Designing a Minibinder for a CdiA tRNA Nuclease Domain

How do you hold on to a protein surface where acidic and basic side chains are mixed in with exposed hydrophobic ones? A binder has to cover the greasy parts without stranding a charge, and it has to do so across strands and loops. That is the problem posed by our target, a tRNA nuclease CdiA C-terminal domain-containing protein from Flavobacteriaceae.

Here is the target: MRWSEQRAKDIENAIQATKKLNNTNVNNIGKITEGKVGEFVKSRKEVLGFGQKIEPNITDIDVSTLDEIIEVKTSFSAVKENQFDKFLNSKLDNFCNPEQKKVILYIDKPMSEATNTQLNMINRIKQKNVIVVNSLDELGKIIK

And here is our starting design, a 76-residue helical minibinder: NLKELAKEIKKFIDLLKKRNGKIQKSFHELLQAAKAAGLSESDIRALKRGFSEYQYQFFLFMRDLYRIYEEVKALM

Predicted complex (target, then binder):
């Protein structure tokens, strides 16, 4: 099997594995949601990274293509304002977006469920040039 | 002994993380220089794809190192 074919197969297998997770176990909700986003993106373009998490300070990317880094959150409370700095600030020791990919925050909740404090935080994140979407329909409009 | 193995694995992991950080910054500078020199978009994308292949192999290796590190620690 060619090296690039093995990578694609590994990513497909990882996405399919999330479909087998028990959806009543709260510890799985994040991975299940990542799988839904990964599958959606893969239906439209090549996915180069899925579930690449080792430690917070090493490449911690939920879904990536050649053009996008997509961070997937299941709630507004899981969003941390400074978590995107490693993708945006090339002077950081943990900088991990040298390709200058588009940085997308996918939140699997409608914006109407956010508190005012959470909305203010989301607005500050947007000001850093992170694109925020709340649905696969919105995501589909910005990935090409 | 397992204590020494765990110590050496952690040391190697820390070295790889530090070196990788420098590689990320260097590749970022390379891409900026390539764009400033007027390389075609197709050449820029070829550089990005090649680097993406390196990053994936680095991720696989780091994942194995951390898994082995945790297994060694669990045996102690």
């Amino acid at each position: 099997m060619r090296w690039s074919e093995q990578r694609a197969k590994d990513i497909e297998n990882a996405i399919q594995a999330t479909k087998k997770l028990n959806n009543t176990n709260v510890n799985n909700i994040g991975k299940i949601t990542e799988g839904k986003v990964g599958e959606f993106v893969k239906s439209r373009k090549e996915v180069l990274g899925f579930g690449q998490k080792i430690e917070p300070n090493i490449t911690d990317i939920d879904v990536s293509t050649l053009d996008e880094i997509i961070e997937v959150k299941t709630s507004f409370s899981a969003v941390k304002e400074n978590q995107f700095d490693k993708f945006l600030n090339s002077k950081l020791d943990n900088f991990c977006n040298p390709e200058q990919k588009k940085v997308i925050l996918y939140i699997d909740k409608p914006m109407s469920e956010a508190t005012n404090t959470q909305l203010n935080m989301i607005n500050r994140i947007k000001q850093k040039n992170v694109i925020v979407v709340n649905s696969l329909d919105e995501l589909g409009k910005i990935i090409k | 002994n397992l204590k020494e193995l765990a110590k050496e694995i952690k040391k190697f992991i820390d070295l790889l993380k530090k070196r990788n950080g420098k590689i990320q910054k260097s590749f970022h500078e390379l891409l900026q220089a390539a764009k400033a020199a007027g390389l075609s978009e197709s050449d820029i994308r070829a550089l990005k794809r090649g680097f993406s292949e390196y990053q994936y192999q680095f991720f696989l290796f780091m994942r194995d190192l951390y898994r082995i590190y945790e297994e060694v620690k669990a045996l102690m």

Every structure and outcome here is computed, and none is measured in a lab. Each candidate carries mutations in the binder and is compared with the best design so far, which we call the template.

We begin on the binder's second helix with Phe59→Trp/Arg63→Ile, and predicted binding is about the same. Phe59 rests against target Gln52 and Ile54, whereas the tryptophan meets Ile54 and Glu55. Ile63 finds target Lys53, but the binder's Tyr66 loses target Ile54. The contacts are reshuffled, and we keep the starting design.

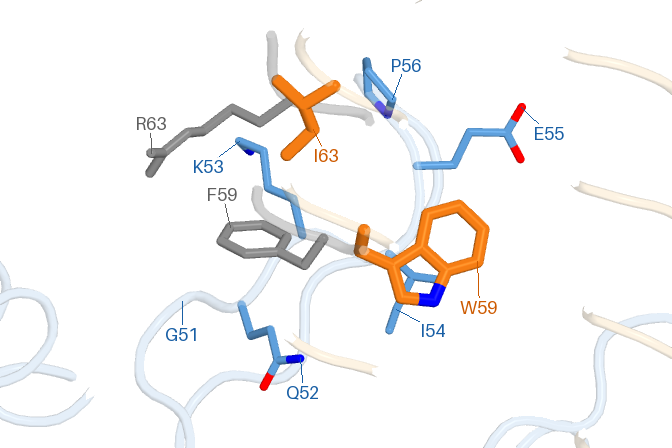
Phe59→Trp/Arg63→Ile beside target Gln52 through Pro56, with old side chains in gray, new ones in orange and target residues in blue. In every panel, a dashed line is a polar contact in that particular model; the discussion ignores those that don't recur across predictions.

On the first helix, Phe27→Tyr is predicted to bind worse. The ring keeps its contact with target Pro98 and adds Glu99, so no lost contact explains the result. Perhaps the hydroxyl gives up water without finding a good partner.

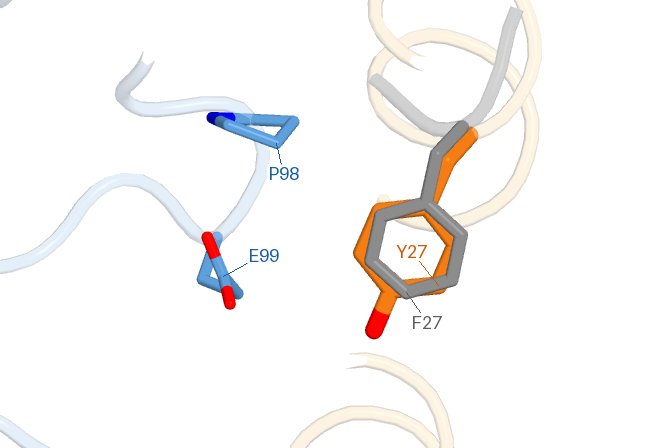
Phe27→Tyr with target Pro98 and Glu99.

Now take Phe59→Trp alone, which leaves computed binding essentially unchanged. The indole keeps target Gln52 and Ile54, reaches Lys53 and hydrogen bonds to its backbone. Evidently there is room for a larger ring, but an extra hydrogen bond need not bring a gain.

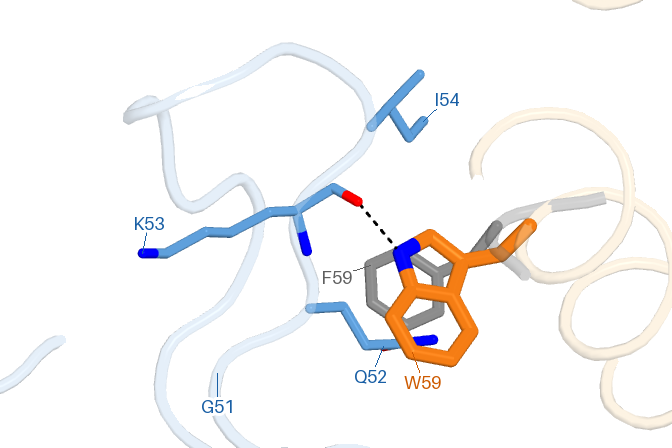
Phe59→Trp with target Gln52, Lys53 and Ile54.

Lys48→Met, on the second helix, also makes no clear predicted difference. Methionine lies against target Glu99, as the lysine does, and adds Leu66. This suggests that the positive charge is dispensable here. The template stays as it is.

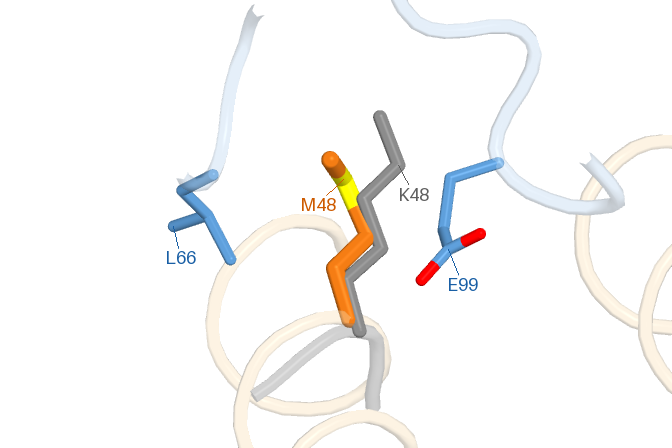
Lys48→Met with target Leu66 and Glu99.

With Gly21→Asn/Phe51→Ile, predicted binding is stronger. Asn21, on the first helix, only grazes target Asp93 and Asn94. On the second, Ile51 sits against target Glu99 where the phenylalanine met Pro98. The binder's Tyr56 and Arg63 settle onto target Gln52 and Ile54, respectively, although its Lys17 loses a salt bridge to target Glu55. The smaller side chain at 51 may let the helix seat differently, but we cannot divide the credit. Both mutations go into the template.

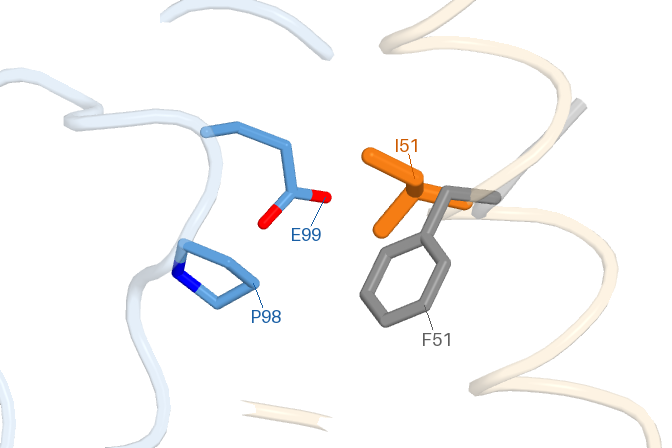
Phe51→Ile with target Pro98 and Glu99.

Lys17→Asn/Ile51→Phe gives a predicted loss. The restored phenylalanine returns to target Pro98, while Asn17, on the first helix, gives up the lysine's contact with target Ile58 and merely brushes Asn57. The binder's Tyr66 loses Ile58 too. Either mutation could be responsible.

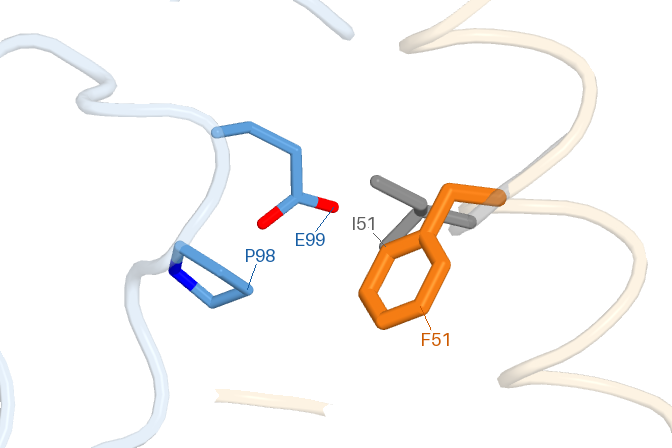
Ile51→Phe with target Pro98 and Glu99.

For Phe59→Tyr, computed binding goes down. In this template the phenylalanine nestles among target Gln52, Ile54 and Thr59. Tyrosine leaves them for Lys53, and the binder's Tyr66 comes away from both target Ile54 and Ile58. A hydroxyl at the ring's tip seems to disturb the fit over this largely nonpolar patch.

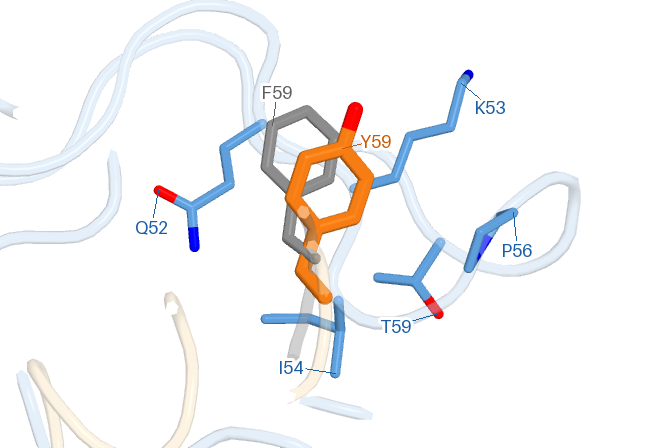
Phe59→Tyr with target Gln52, Lys53, Ile54 and Thr59.

The candidate Gln55→Tyr/Phe59→Leu is predicted to bind worse. Position 55, on the second helix, makes only glancing contact with either side chain. Leucine keeps target Ile54 and reaches Ile58, but lets go of Gln52 and Thr59. It may cover less of the strand than a ring does, though the tyrosine could share the blame.

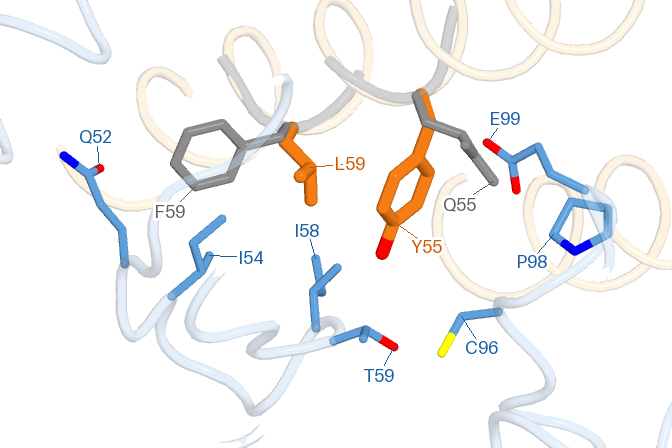
Gln55→Tyr/Phe59→Leu with target Gln52, Ile54, Ile58, Thr59 and Pro98.

Leu31→Arg/Arg45→Glu brings a large predicted loss. On the first helix, Leu31 lies against target Glu99, and arginine hardly engages that loop. On the second, Glu45 still touches target Leu66, but the salt bridge to Asp67 is gone and an acid now stands near an acid. The binder's Lys48 picks up Asp67, apparently without making up for the combined damage.

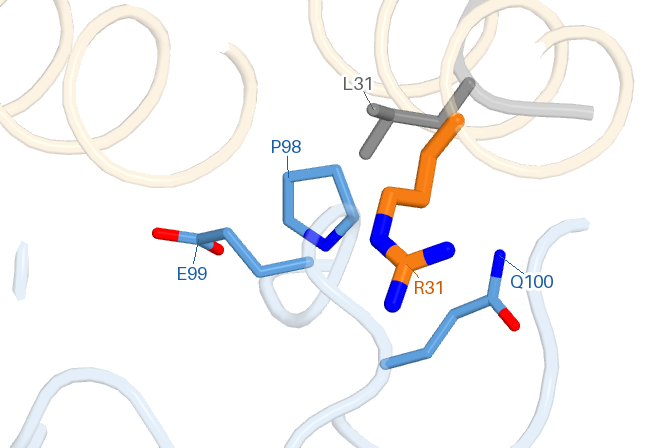
Leu31→Arg with target Pro98, Glu99 and Gln100.

After Gln24→Glu, on the first helix, predicted binding holds steady. Glutamate keeps the contact with target Pro98 and adds Cys96. A negative charge appears to be tolerated here, but we have no reason to keep it.

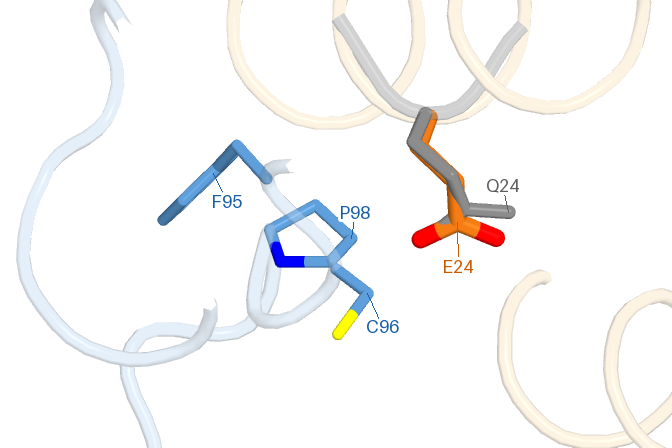
Gln24→Glu with target Phe95, Cys96 and Pro98.

Phe27→Trp/Arg45→Phe is predicted to bind far worse. The new rings preserve the old nonpolar contacts, Trp27 with target Pro98 and Phe45 with target Leu66. Missing once again is the salt bridge to target Asp67. That is a likely contributor, though the bulk of the tryptophan may cost something as well.

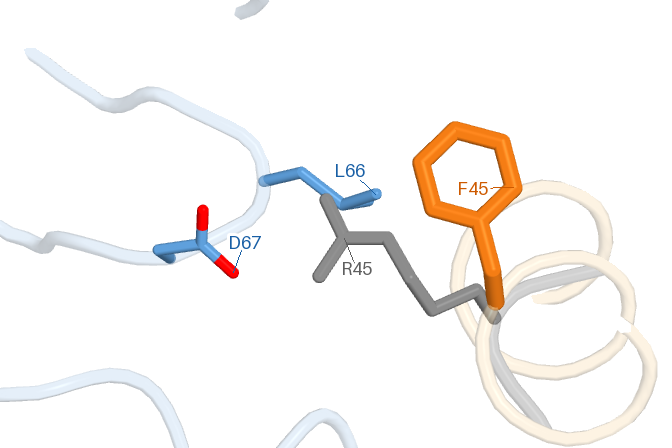
Arg45→Phe with target Leu66 and Asp67.

With Tyr56→Glu/Phe59→Met, predicted binding is weaker. Tyr56, on the second helix, lies against target Arg7 and Gln52. Glutamate forms a salt bridge with that arginine and touches target Leu48, but the binder's Ser52 loses its hydrogen bonds to Arg7. Of the phenylalanine's partners, Met59 retains only target Ile54. The new charge pair seems not to repay the loss of both aromatic rings.

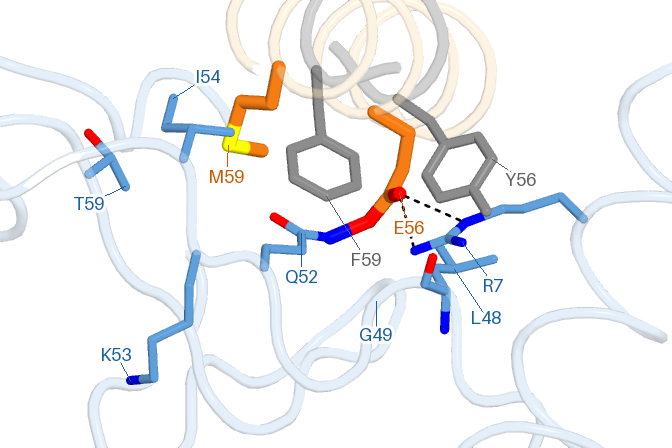
Tyr56→Glu/Phe59→Met with target Arg7, Leu48, Gln52, Ile54 and Thr59.

Gln24→Ile/Lys35→Tyr leaves computed binding about level. Isoleucine adds target Phe95 to the Pro98 contact, while position 35, further along the first helix, only skims target Gln100 before and after. The binder's Lys25 loses its salt bridge to target Asp93, so gains and losses may cancel. We keep the template.

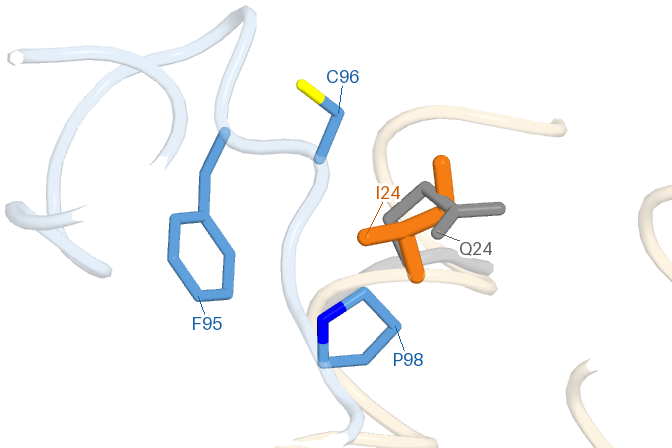
Gln24→Ile with target Phe95, Cys96 and Pro98.

Arg45→Trp produces a predicted loss. Tryptophan still leans on target Leu66 but cannot form the salt bridge with Asp67. This time position 45 changes alone, and all three of its replacements point the same way. Arginine probably suits the spot because its carbon chain serves the leucine while its charged tip serves the aspartate.

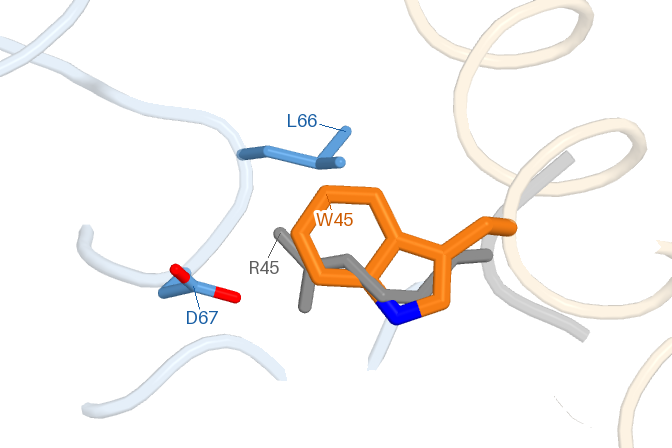
Arg45→Trp with target Leu66 and Asp67.

For Ser52→Arg, on the second helix, computed binding goes down sharply. The serine hydrogen bonds to target Arg7, and the mutation replaces that with a close approach between positive charges. The new arginine does gain a salt bridge to target Asp60 and a hydrogen bond to the backbone of Leu48, but repulsion and crowding plausibly outweigh them.

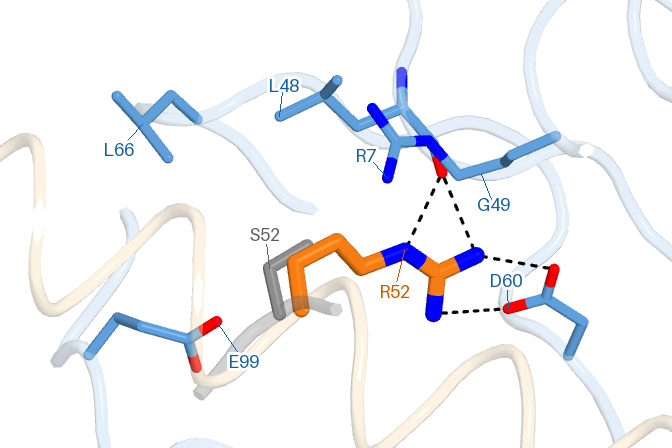
Ser52→Arg with target Arg7, Leu48 and Asp60.

His28→Phe/Ser52→Asp is predicted to bind better. On the first helix, Phe28 occupies the histidine's niche among target Ser90, Phe95, Pro98 and Gln100, offering a less polar ring to the phenylalanine and proline. Asp52 forms salt bridges with target Arg7 and Lys101 and touches Leu48, though it also comes close to the like-charged Glu99. Both changes make chemical sense, and neither is tested alone. This candidate becomes the template.

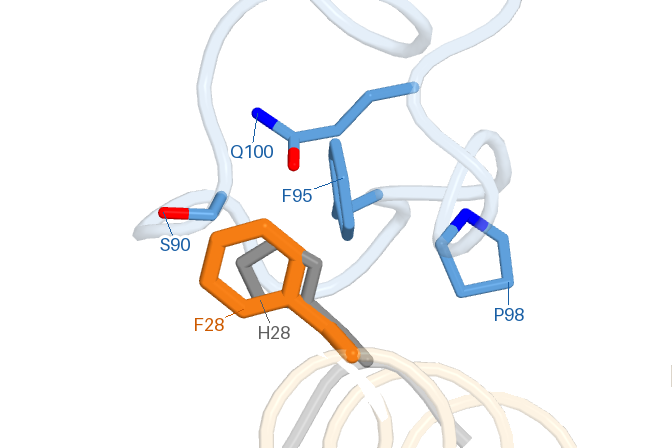
His28→Phe with target Ser90, Phe95, Pro98 and Gln100.

Ile51→Asn/Met62→Ile leads to weaker predicted binding. Asparagine trades nonpolar contact with target Glu99 for a hydrogen bond to it, and the neighboring Asp52 loses target Lys101 and Leu48. Further along the second helix, Ile62 gives up methionine's contact with target Ile58 and scarcely reaches Ile54. The pair seems to loosen the interface in both places.

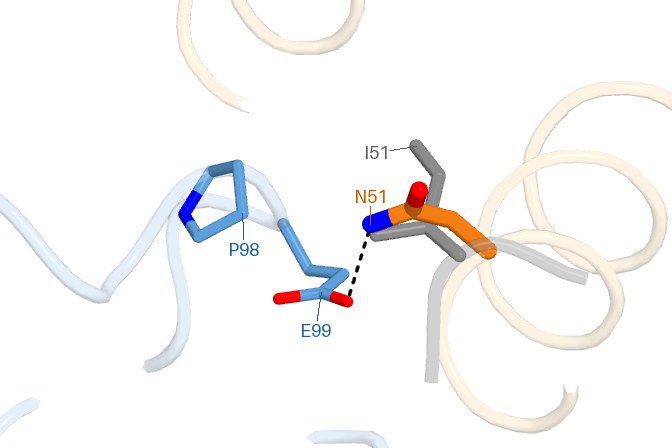
Ile51→Asn with target Pro98 and Glu99.

Lys17→Val gives a predicted gain. In the current template the lysine has no salt bridge and only brushes target Asn57. Valine instead sits against target Ile58, so the gain probably comes from exchanging an idle charge for a compact hydrophobic contact. We carry it forward.

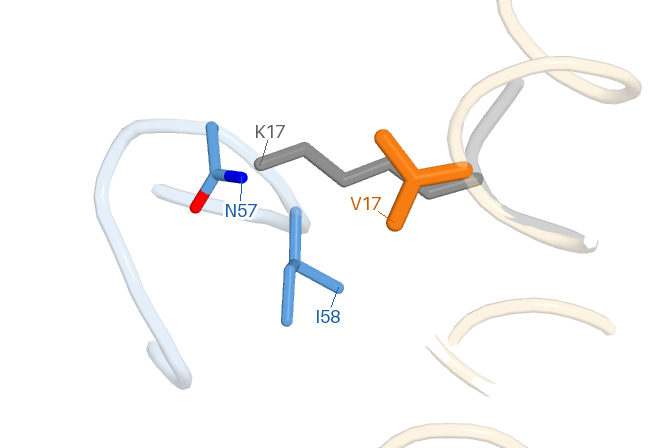
Lys17→Val with target Asn57 and Ile58.

With Leu31→Gln, predicted binding is far weaker. The leucine rests on target Glu99, but the glutamine cannot be placed with confidence, so we have no new contacts to interpret. Together with the earlier arginine candidate, this suggests a need for a nonpolar side chain, even beside an acidic residue.

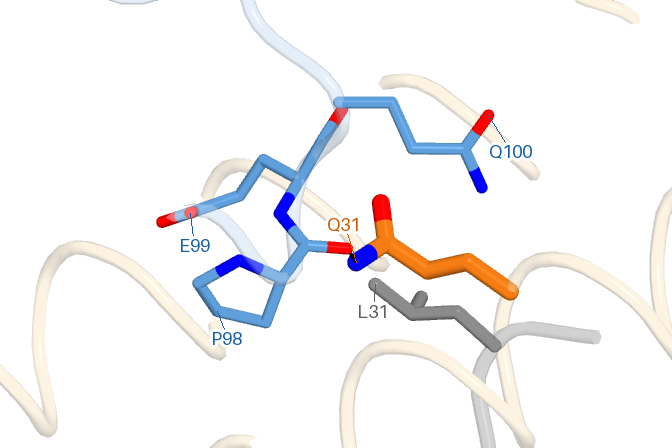
Leu31→Gln with target Pro98, Glu99 and Gln100.

The best design overall therefore carries Lys17→Val/Gly21→Asn/His28→Phe/Phe51→Ile/Ser52→Asp. It is predicted to bind far better than the start, and its interface is modelled with confidence.

Here is its sequence: NLKELAKEIKKFIDLLVKRNNKIQKSFFELLQAAKAAGLSESDIRALKRGIDEYQYQFFLFMRDLYRIYEEVKALM

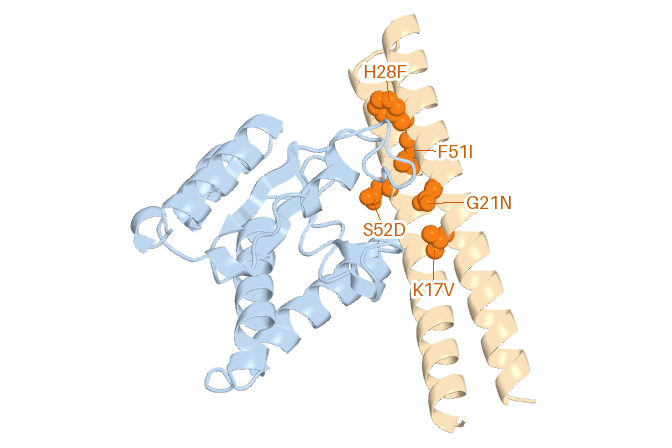
The final complex, with the target in pale blue, the binder in pale orange and the side chains that differ from the start as orange spheres.

So what does this target want? Against its loop from Phe95 to Gln100, the predictions favor nonpolar side chains: the binder's Phe27, Phe28, Leu31 and Ile51. Over target Ile54 and Ile58, they favor a hydrophobic cover from Val17, Phe59, Met62 and Tyr66, with Tyr56 lying against target Arg7. They also favor charges with specific partners, the binder's Arg45 for target Asp67 and its Asp52 for target Arg7 and Lys101. The support for Phe28, Ile51 and Asp52 comes from paired mutations, as does that for Asn21 beside target Asp93.

Binder positions 24 and 48 look more forgiving. The predictions argue against tyrosine at 27 or 59, a polar side chain at 31, giving up the arginine at 45, and placing one at 52, where it faces the target's own Arg7.